Designing a minibinder against the arginine repressor of an Oscillospiraceae bacterium

Target arginine repressor: MTKSNRLMLIKDIVENNTISTQQDLMNYLSEHGFEITQATVSRDMKELGLTKALNENGVYCYRLPKSASTNEVISKFRRIFRESVISLKISGNIVIIKCFTGMGNAACEALDIMEFEQILGTIAGDNTIFAVVESADKGEELISELNKLLGV

Starting binder: GDDDDDEEERRERARFRRVLKLALEGAELLLDLAVKKKGGDGDEDDRKKLREFRAELESYFEELASMSPRELTRAIFEIRRIVKEILRLAQ

A model of the two together, with the target as the first chain:
């Protein structure tokens, strides 16, 4: 197994589990077939920049350094869209997105950041977005994609 | 009755708070990306604006729990303005 594969596994373990000690991490690595020394684990943790901090549950555990990525940004805006939208309809080449009162601008910004190729342009009001698409077929594709975001 | 209206109003306020929190978190991530892209030798005016936006976002985070529904609506609108400007500066 390569160092790169080991570092990727450590990242995955720390991101998906509450790891409070180096021994916790070594135990997870051993379960995945990595028999490594404490010195190697310590160097790997330093290379990844792991630090201890309180998590949301108040547990002091190892965390990766905060790092912005496009995927993390998109994830936040997908959640905004989901929280803001009531329903979707289509009329010809216009997809109509109904939002809770006051949420139209937030939902539209989220929609814009997700950069759907089917959308030619948008206009947002207080509770409604019109998204113009090239054709009814593209509108149905867009509605299918948006329903996936809404959990339908 | 009146209890149903109060419950619905409470749900609406909770939704606004969740959306505002997500918008603040998204704006903070966008701000971090913009700062990385500019590097150390970027336009000083742009870096000053990015620092000012970070202070504004921190203020909103501190006030989030105490905001009225009207304040939540205004804050969501202002965060949208900040996000658009951050994206413009990151070009």
């Amino acid at each position: 197994m390569t160092k790169s594969n080991r570092l990727m596994l450590i990242k995955d373990i720390v991101e998906n589990n509450t790891i409070s000690t180096q021994q916790d991490l070594m135990n997870y690595l051993s379960e995945h077939g990595f028999e490594i020394t404490q010195a190697t684990v310590s160097r790997d943790m330093k290379e990844l920049g792991l630090t201890k901090a309180l998590n949301e549950n108040g547990v002091y555990c190892y965390r990766l350094p905060k790092s912005a990525s496009t995927n993390e940004v998109i994830s936040k805006f997908r959640r905004i869209f989901r929280e803001s939208v009531i329903s979707l309809k289509i009329s010809g080449n216009i997809v109509i997105i109904k939002c809770f009162t006051g949420m139209g601008n937030a939902a539209c910004e989220a929609l814009d950041i997700m950069e759907f190729e089917q959308i030619l342009g948008t206009i947002a009001g207080d509770n409604t977005i019109f998204a113009v698409v090239e054709s009814a077929d593209k509108g149905e594709e867009l509605i299918s994609e948006l329903n996936k975001l809404l959990g339908v | 009755g009146d209890d149903d209206d109060d419950e619905e109003e409470r749900r609406e306020r909770a939704r606004f708070r969740r959306v505002l929190k997500l918008a603040l978190e998204g704006a903070e991530l966008l701000l971090d990306l913009a700062v990385k892209k500019k590097g150390g030798d970027g336009d000083e005016d742009d870096r000053k604006k990015l620092r000012e936006f970070r202070a504004e976002l921190e203020s909103y985070f501190e006030e989030l729990a105490s905001m009225s529904p009207r304040e939540l609506t205004r804050a969501i609108f202002e965060i949208r303005r900040i996000v658009k400007e951050i994206l413009r500066l990151a070009q």

Every structure here is a computed model, and every binding outcome is predicted from those models rather than measured.

1. What happens when the starting binder receives E to H at position 12 and L to M at position 33? Result: The modelled interface improves greatly, and this variant becomes the working design. In the binder's first helix, E12 only grazes target T101, whereas H12 hydrogen-bonds to its backbone and rests against T101 and M103. Position 33 meets target A68 with either side chain. Elsewhere, binder R15 reaches target M103, binder I76 meets target N105, and binder K84 forms a salt bridge with target D112. The histidine is the likelier contributor, although neither substitution is tested alone.

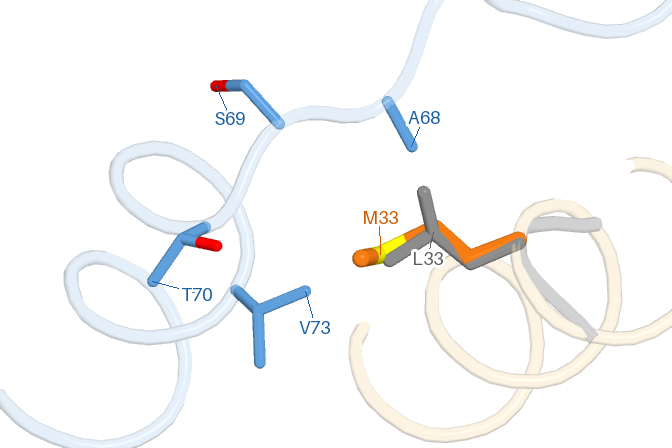
L to M at position 33, with the old binder laid onto the new pose: old side chain gray, new one orange, and target A68, S69, T70 and V73 blue. Each close-up shows one of several predicted models, with close polar atoms joined by dashes; only those that persist from model to model count as bonds in the text.

2. How does the working design respond to R to Q at position 47 and E to Q at position 63? Result: The prediction hardly moves, and neither substitution is kept. Both sites lie in the binder's second helix and have no lasting contact with the target before or after, which probably explains why their charges can go.

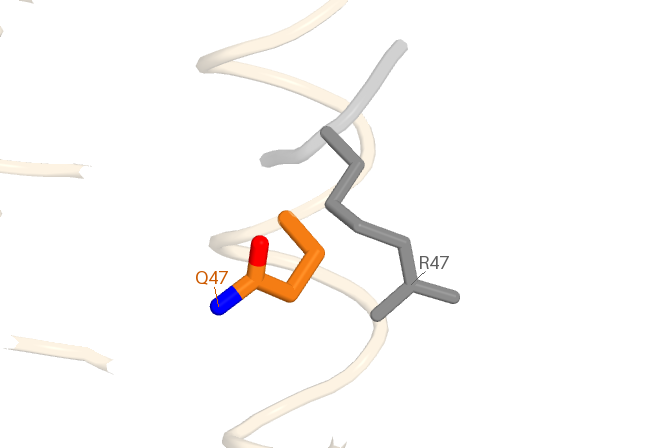
R to Q at position 47, with no target residue near enough to show.

3. What follows from L to S at position 22 with L to I at position 29? Result: The variant is predicted to bind far more weakly and is set aside. Binder L22 lies against target R79 and I80, but the small serine reaches only I80. Binder I29 keeps target E72, V73 and K76 while losing A68. Binder H12 also stops packing against target T101, and binder K84 loses its salt bridges to target E109 and D112. Reduced coverage at 22 or a beta-branched side chain at 29 may unsettle the first helix, but their effects cannot be separated.

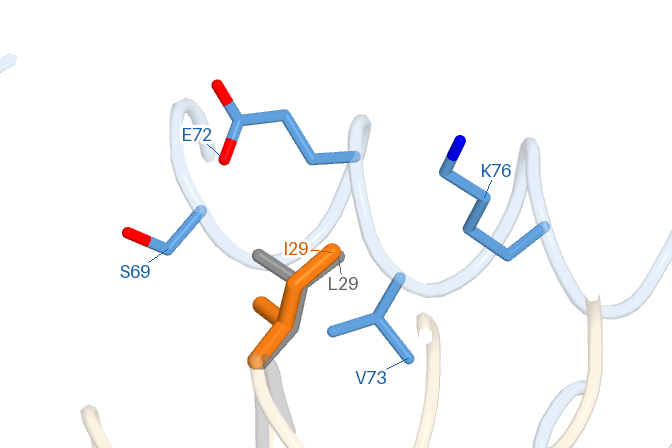
L to I at position 29 beside target S69, E72, V73 and K76, with the binders overlaid.

4. How does a variant with A to M at position 23 and R to F at position 54 compare? Result: It comes out ahead in the prediction and becomes the working design. In the first helix, binder A23 scarcely reaches target I80, while methionine extends to I80, A106 and E109. Binder K84 also gains packing against target E109. In the second helix, R54 brushes target T51 and F54 has no stable partner. The gain therefore seems to come from a long, flexible, nonpolar side chain filling space at 23, though a contribution from 54 is not excluded.

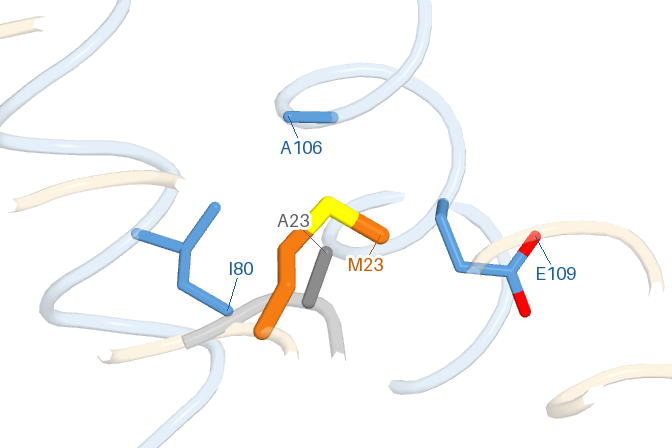
A to M at position 23, with target I80, A106 and E109.

5. What is the effect of L to M at position 29 and R to S at position 47? Result: Predicted binding is about the same, so the working design stands. Binder M29 gives up target E72 but still lies against V73 and K76, which may be enough at this site. Binder position 47 remains out of steady contact.

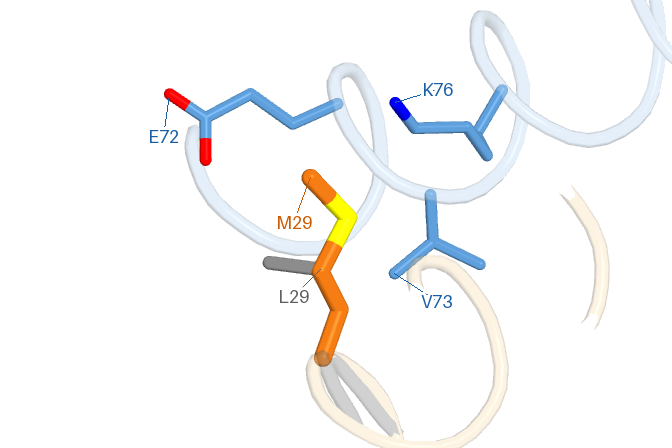
L to M at position 29 near target E72, V73 and K76, with the binders overlaid.

6. Where do E to N at position 58 and F to M at position 61 leave the design? Result: It finishes level in the prediction, and the substitutions are dropped. Neither of these second-helix positions holds on to the target in either version. The binder does settle into a different pose, which the contacts do not explain.

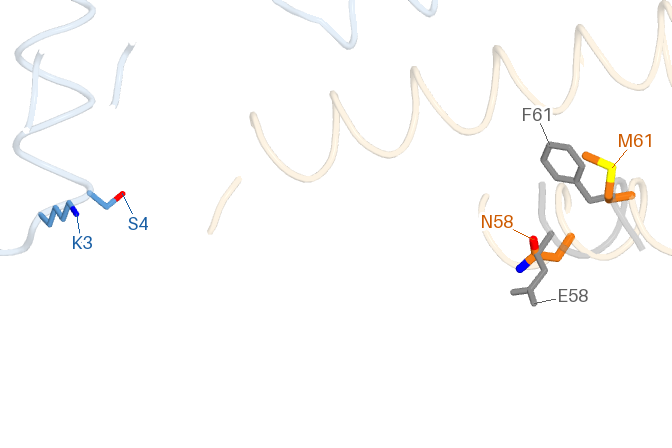
E to N at position 58 and F to M at position 61, with target K3 and S4.

7. What about F to Y at position 54 together with V to A at position 83? Result: The modelled interface neither improves nor deteriorates appreciably, and the working design stays. Binder position 54 still has no regular partner, and in the third helix A83 touches target E109 as valine does. Binder L30 picks up target I113, while binder M23 loses target E109. The extra bulk of valine appears dispensable.

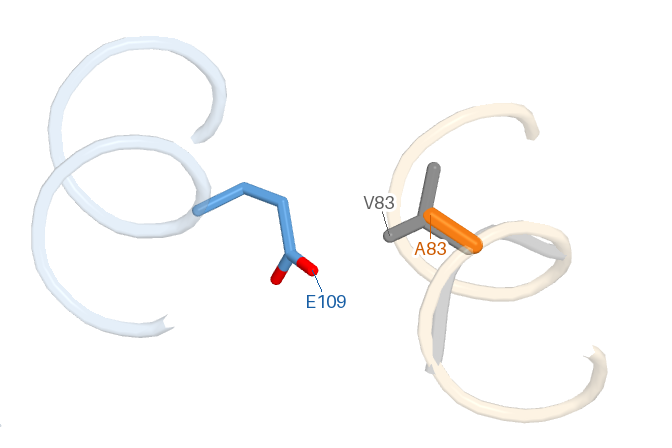
V to A at position 83 beside target E109, with the binders overlaid.

8. How do R to K at position 15 and L to M at position 22 fare? Result: Expected binding is essentially unchanged, and neither is carried forward. Like arginine, binder K15 forms a salt bridge with target E83, hydrogen-bonds to its backbone, and lies against F100 and M103. Both side chains offer a long hydrocarbon stem with a positive tip, plausibly what this site needs. Binder M22 adds target K76 and E83 to R79 and I80, while binder V19 loses target E83, so the wider reach brings no evident net benefit.

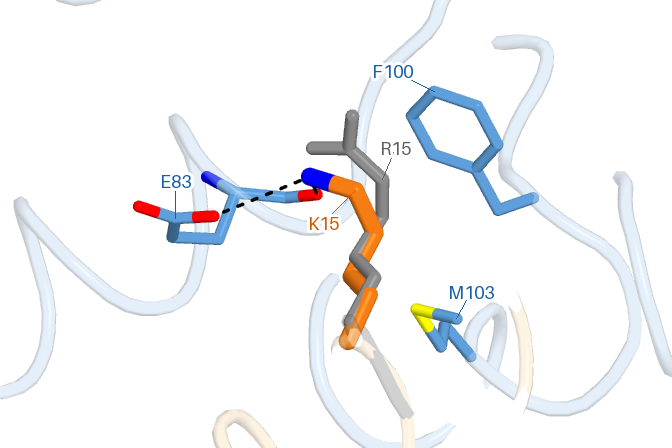
R to K at position 15, with target E83, F100 and M103.

9. What comes of E to R at position 25 and L to Q at position 29? Result: The variant roughly ties with the working design in the prediction and is not adopted. Binder R25 still touches target K76 but cannot make glutamate's salt bridge to it. Binder Q29 stays against target V73 and exchanges packing for hydrogen bonds with E72 and K76. Those bonds may offset the lost charge pair, or both changes may matter little.

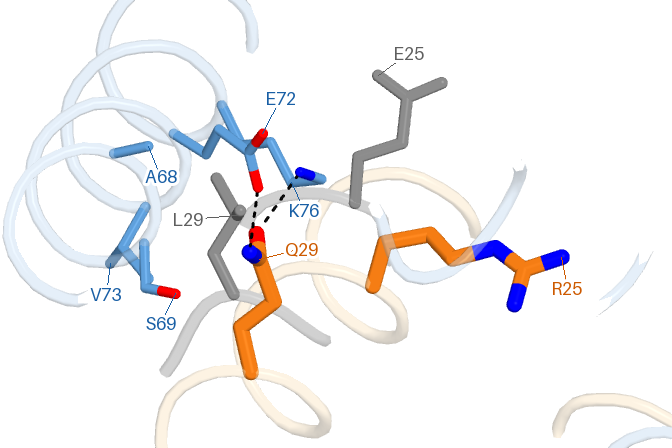
L to Q at position 29 and E to R at position 25, with target A68, S69, E72, V73 and K76.

10. How does the prediction respond to M to K at position 33 and R to E at position 47? Result: It holds steady, and the working design is retained. In that design, binder M33 rests against target S69 and T70; lysine instead hydrogen-bonds to T70, suggesting that this polar patch accepts either kind of contact. Binder E47 finds no partner, and binder M23 slips off target E109 without apparent cost.

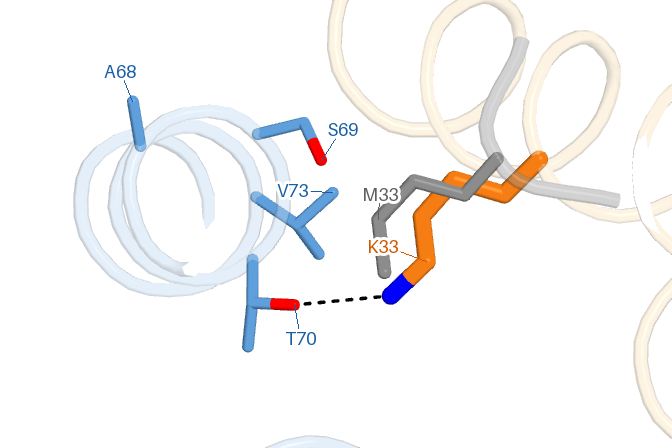
M to K at position 33, with target A68, S69, T70 and V73.

11. What do L to I at position 30 and A to R at position 55 do? Result: They make little difference to predicted binding and are not kept. Binder I30 covers target V73 and F77 just as leucine does, consistent with a nonpolar patch that accepts either shape. Binder position 55, in the second helix, stays unengaged, and binder M23 again loses target E109.

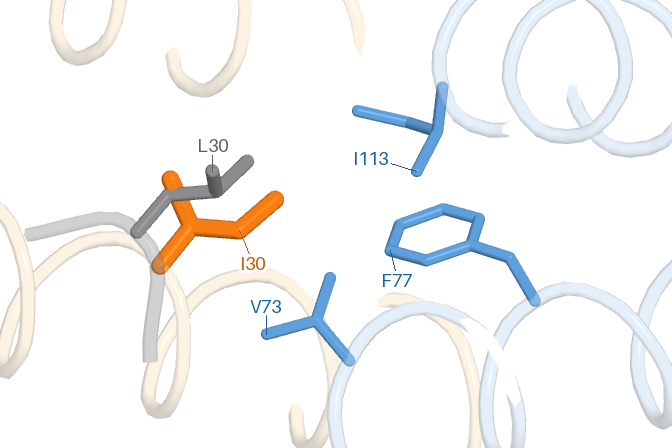
L to I at position 30, with target V73, F77 and I113.

12. How does the design fare with F to H at position 54 and A to L at position 55? Result: It is predicted to bind about as tightly as before, so nothing is carried forward. Neither binder position makes a persistent target contact with the old or new residue, which probably leaves size and polarity little to act on.

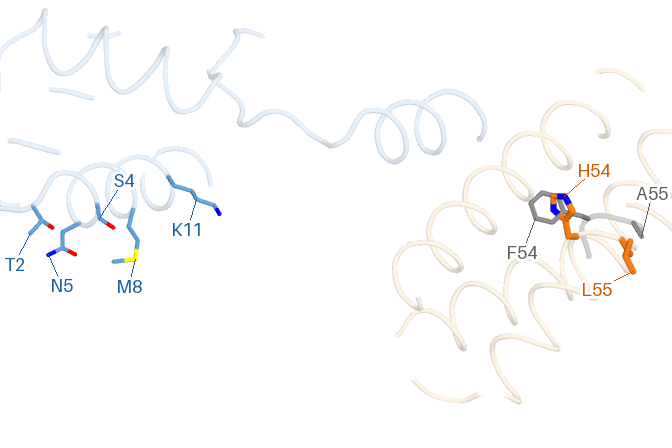
F to H at position 54 and A to L at position 55, with target T2, S4, N5, M8 and K11.

13. What is the outcome of R to N at position 15 with A to T at position 55? Result: The pair is predicted to impair binding and is discarded. Binder N15 only skims target E83, F100 and M103, giving up arginine's salt bridge, backbone hydrogen bond and packing. Binder H12 trades target M103 for F100, and binder M23 loses target E109. Since position 55 has no steady contact and tolerates other residues, the short, neutral asparagine is the probable cause. That fits lysine's ability to stand in at 15 in variant 8.

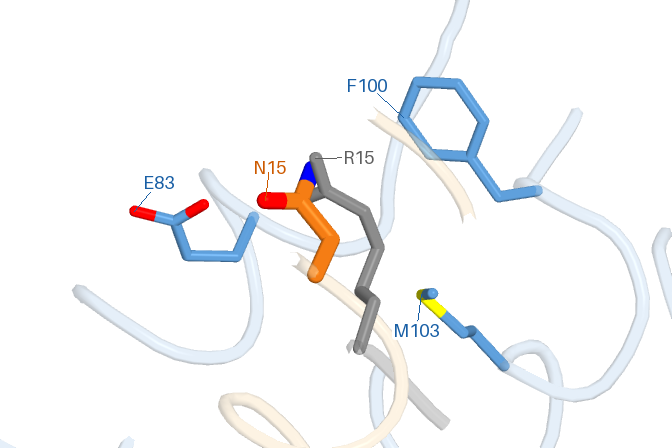
R to N at position 15, with target E83, F100 and M103.

14. Where does a variant with R to H at position 18 and L to I at position 87 land? Result: It is about even with the working design in the prediction and does not replace it. In the first helix, binder H18 loses arginine's salt bridge to target E83, but leans against that residue and hydrogen-bonds to target R79. In the third, L87 lightly touches target E109 and I113, while I87 settles against I113. Binder M23 loses target E109. These exchanges may roughly cancel.

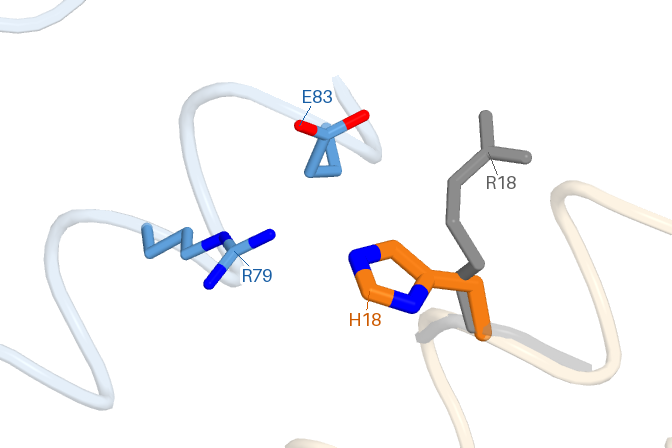
R to H at position 18, with target R79 and E83.

15. What happens with R to I at position 15 and R to D at position 80? Result: This variant comes out behind in the prediction, and the working design stands. Binder I15 keeps only target F100, losing M103 and the polar bonds to E83. In the third helix, binder R80 hydrogen-bonds to target N105, lies along N105, C108 and E109, and forms salt bridges with E109 and D112. Aspartate forfeits all this and puts a negative charge near E109. The pose changes: binder V83 gains target F77, binder H12 loses target M103 and its hydrogen bond to T101, and binder M23 loses target E109. Both substitutions remove a positive charge facing an acidic site, so either could be responsible.

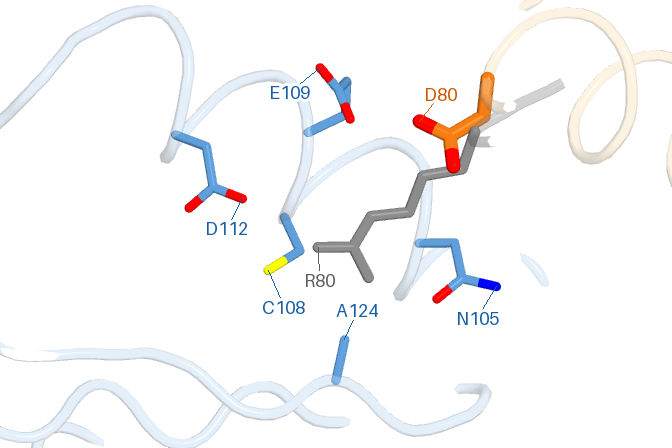
R to D at position 80, with target N105, C108, E109, D112 and A124.

16. What follows when the binder takes L to E at position 30 and F to M at position 77? Result: The modelled interface deteriorates sharply, and both are rejected. Binder E30 keeps target V73 but loses target F77. In the third helix, binder M77 touches target N105 as the phenylalanine does. Binder H12, M23 and I76 lose target M103, E109 and N105, respectively. Placing a carboxylate against a nonpolar patch is the likelier problem, especially as isoleucine is tolerated there, but the substitution at 77 may share the blame.

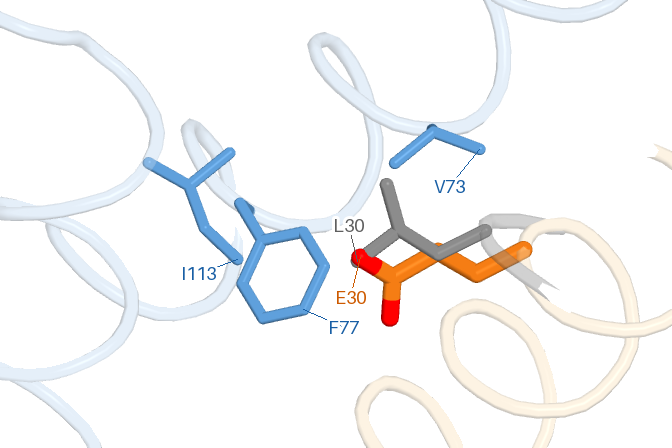
L to E at position 30, with target V73, F77 and I113.

17. How do L to D at position 22 and R to V at position 51 affect the design? Result: Predicted binding stays much the same, and the working design is unchanged. Binder D22 remains against target I80 and replaces packing against R79 with a salt bridge. Binder position 51, in the second helix, has no steady partner either way. Leucine, methionine and aspartate at 22 all engage target R79, whereas serine does not, so keeping that partner may matter more than being nonpolar.

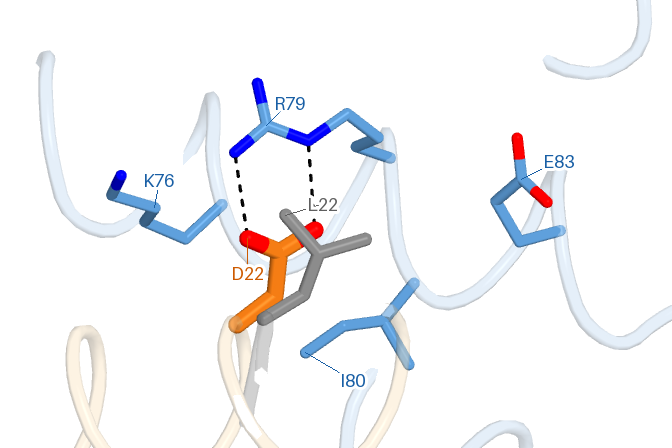
L to D at position 22, with target K76, R79, I80 and E83.

The best design overall is variant 4, carrying E to H at position 12, A to M at position 23, L to M at position 33 and R to F at position 54. It is predicted to bind far more tightly than the starting binder, and its interface is modelled with confidence.

Final binder: GDDDDDEEERRHRARFRRVLKLMLEGAELLLDMAVKKKGGDGDEDDRKKLREFFAELESYFEELASMSPRELTRAIFEIRRIVKEILRLAQ

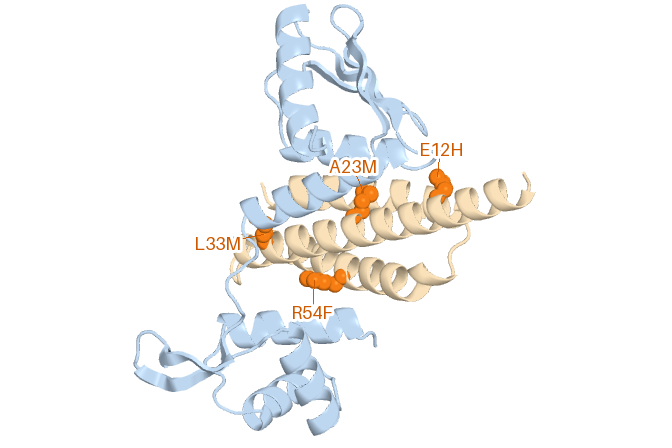
The final complex, with the target pale blue, the binder pale orange and side chains that differ from the start as orange spheres.

Against this target, the predictions favor an interface carried by the binder's first and third helices, with the second contributing little direct contact. Because substitutions come in pairs, the preference at each position is an inference.

On the first helix, they favor histidine at 12 against target T101 and M103, a long positive side chain at 15 for target E83, F100 and M103, methionine at 23 reaching target I80 and A106, and leucine or isoleucine at 30 over target V73 and F77. Position 22 appears to need a residue that engages both target R79 and I80. Positions 18, 25, 29 and 33 accept some alternatives, including polar ones. On the third helix, the favored models place binder R80 and K84 opposite the acidic target residues E109 and D112, with binder I76 and F77 against target N105.

The predictions argue against asparagine or isoleucine at binder position 15, a negative charge at 30 or 80, and serine at 22 combined with isoleucine at 29.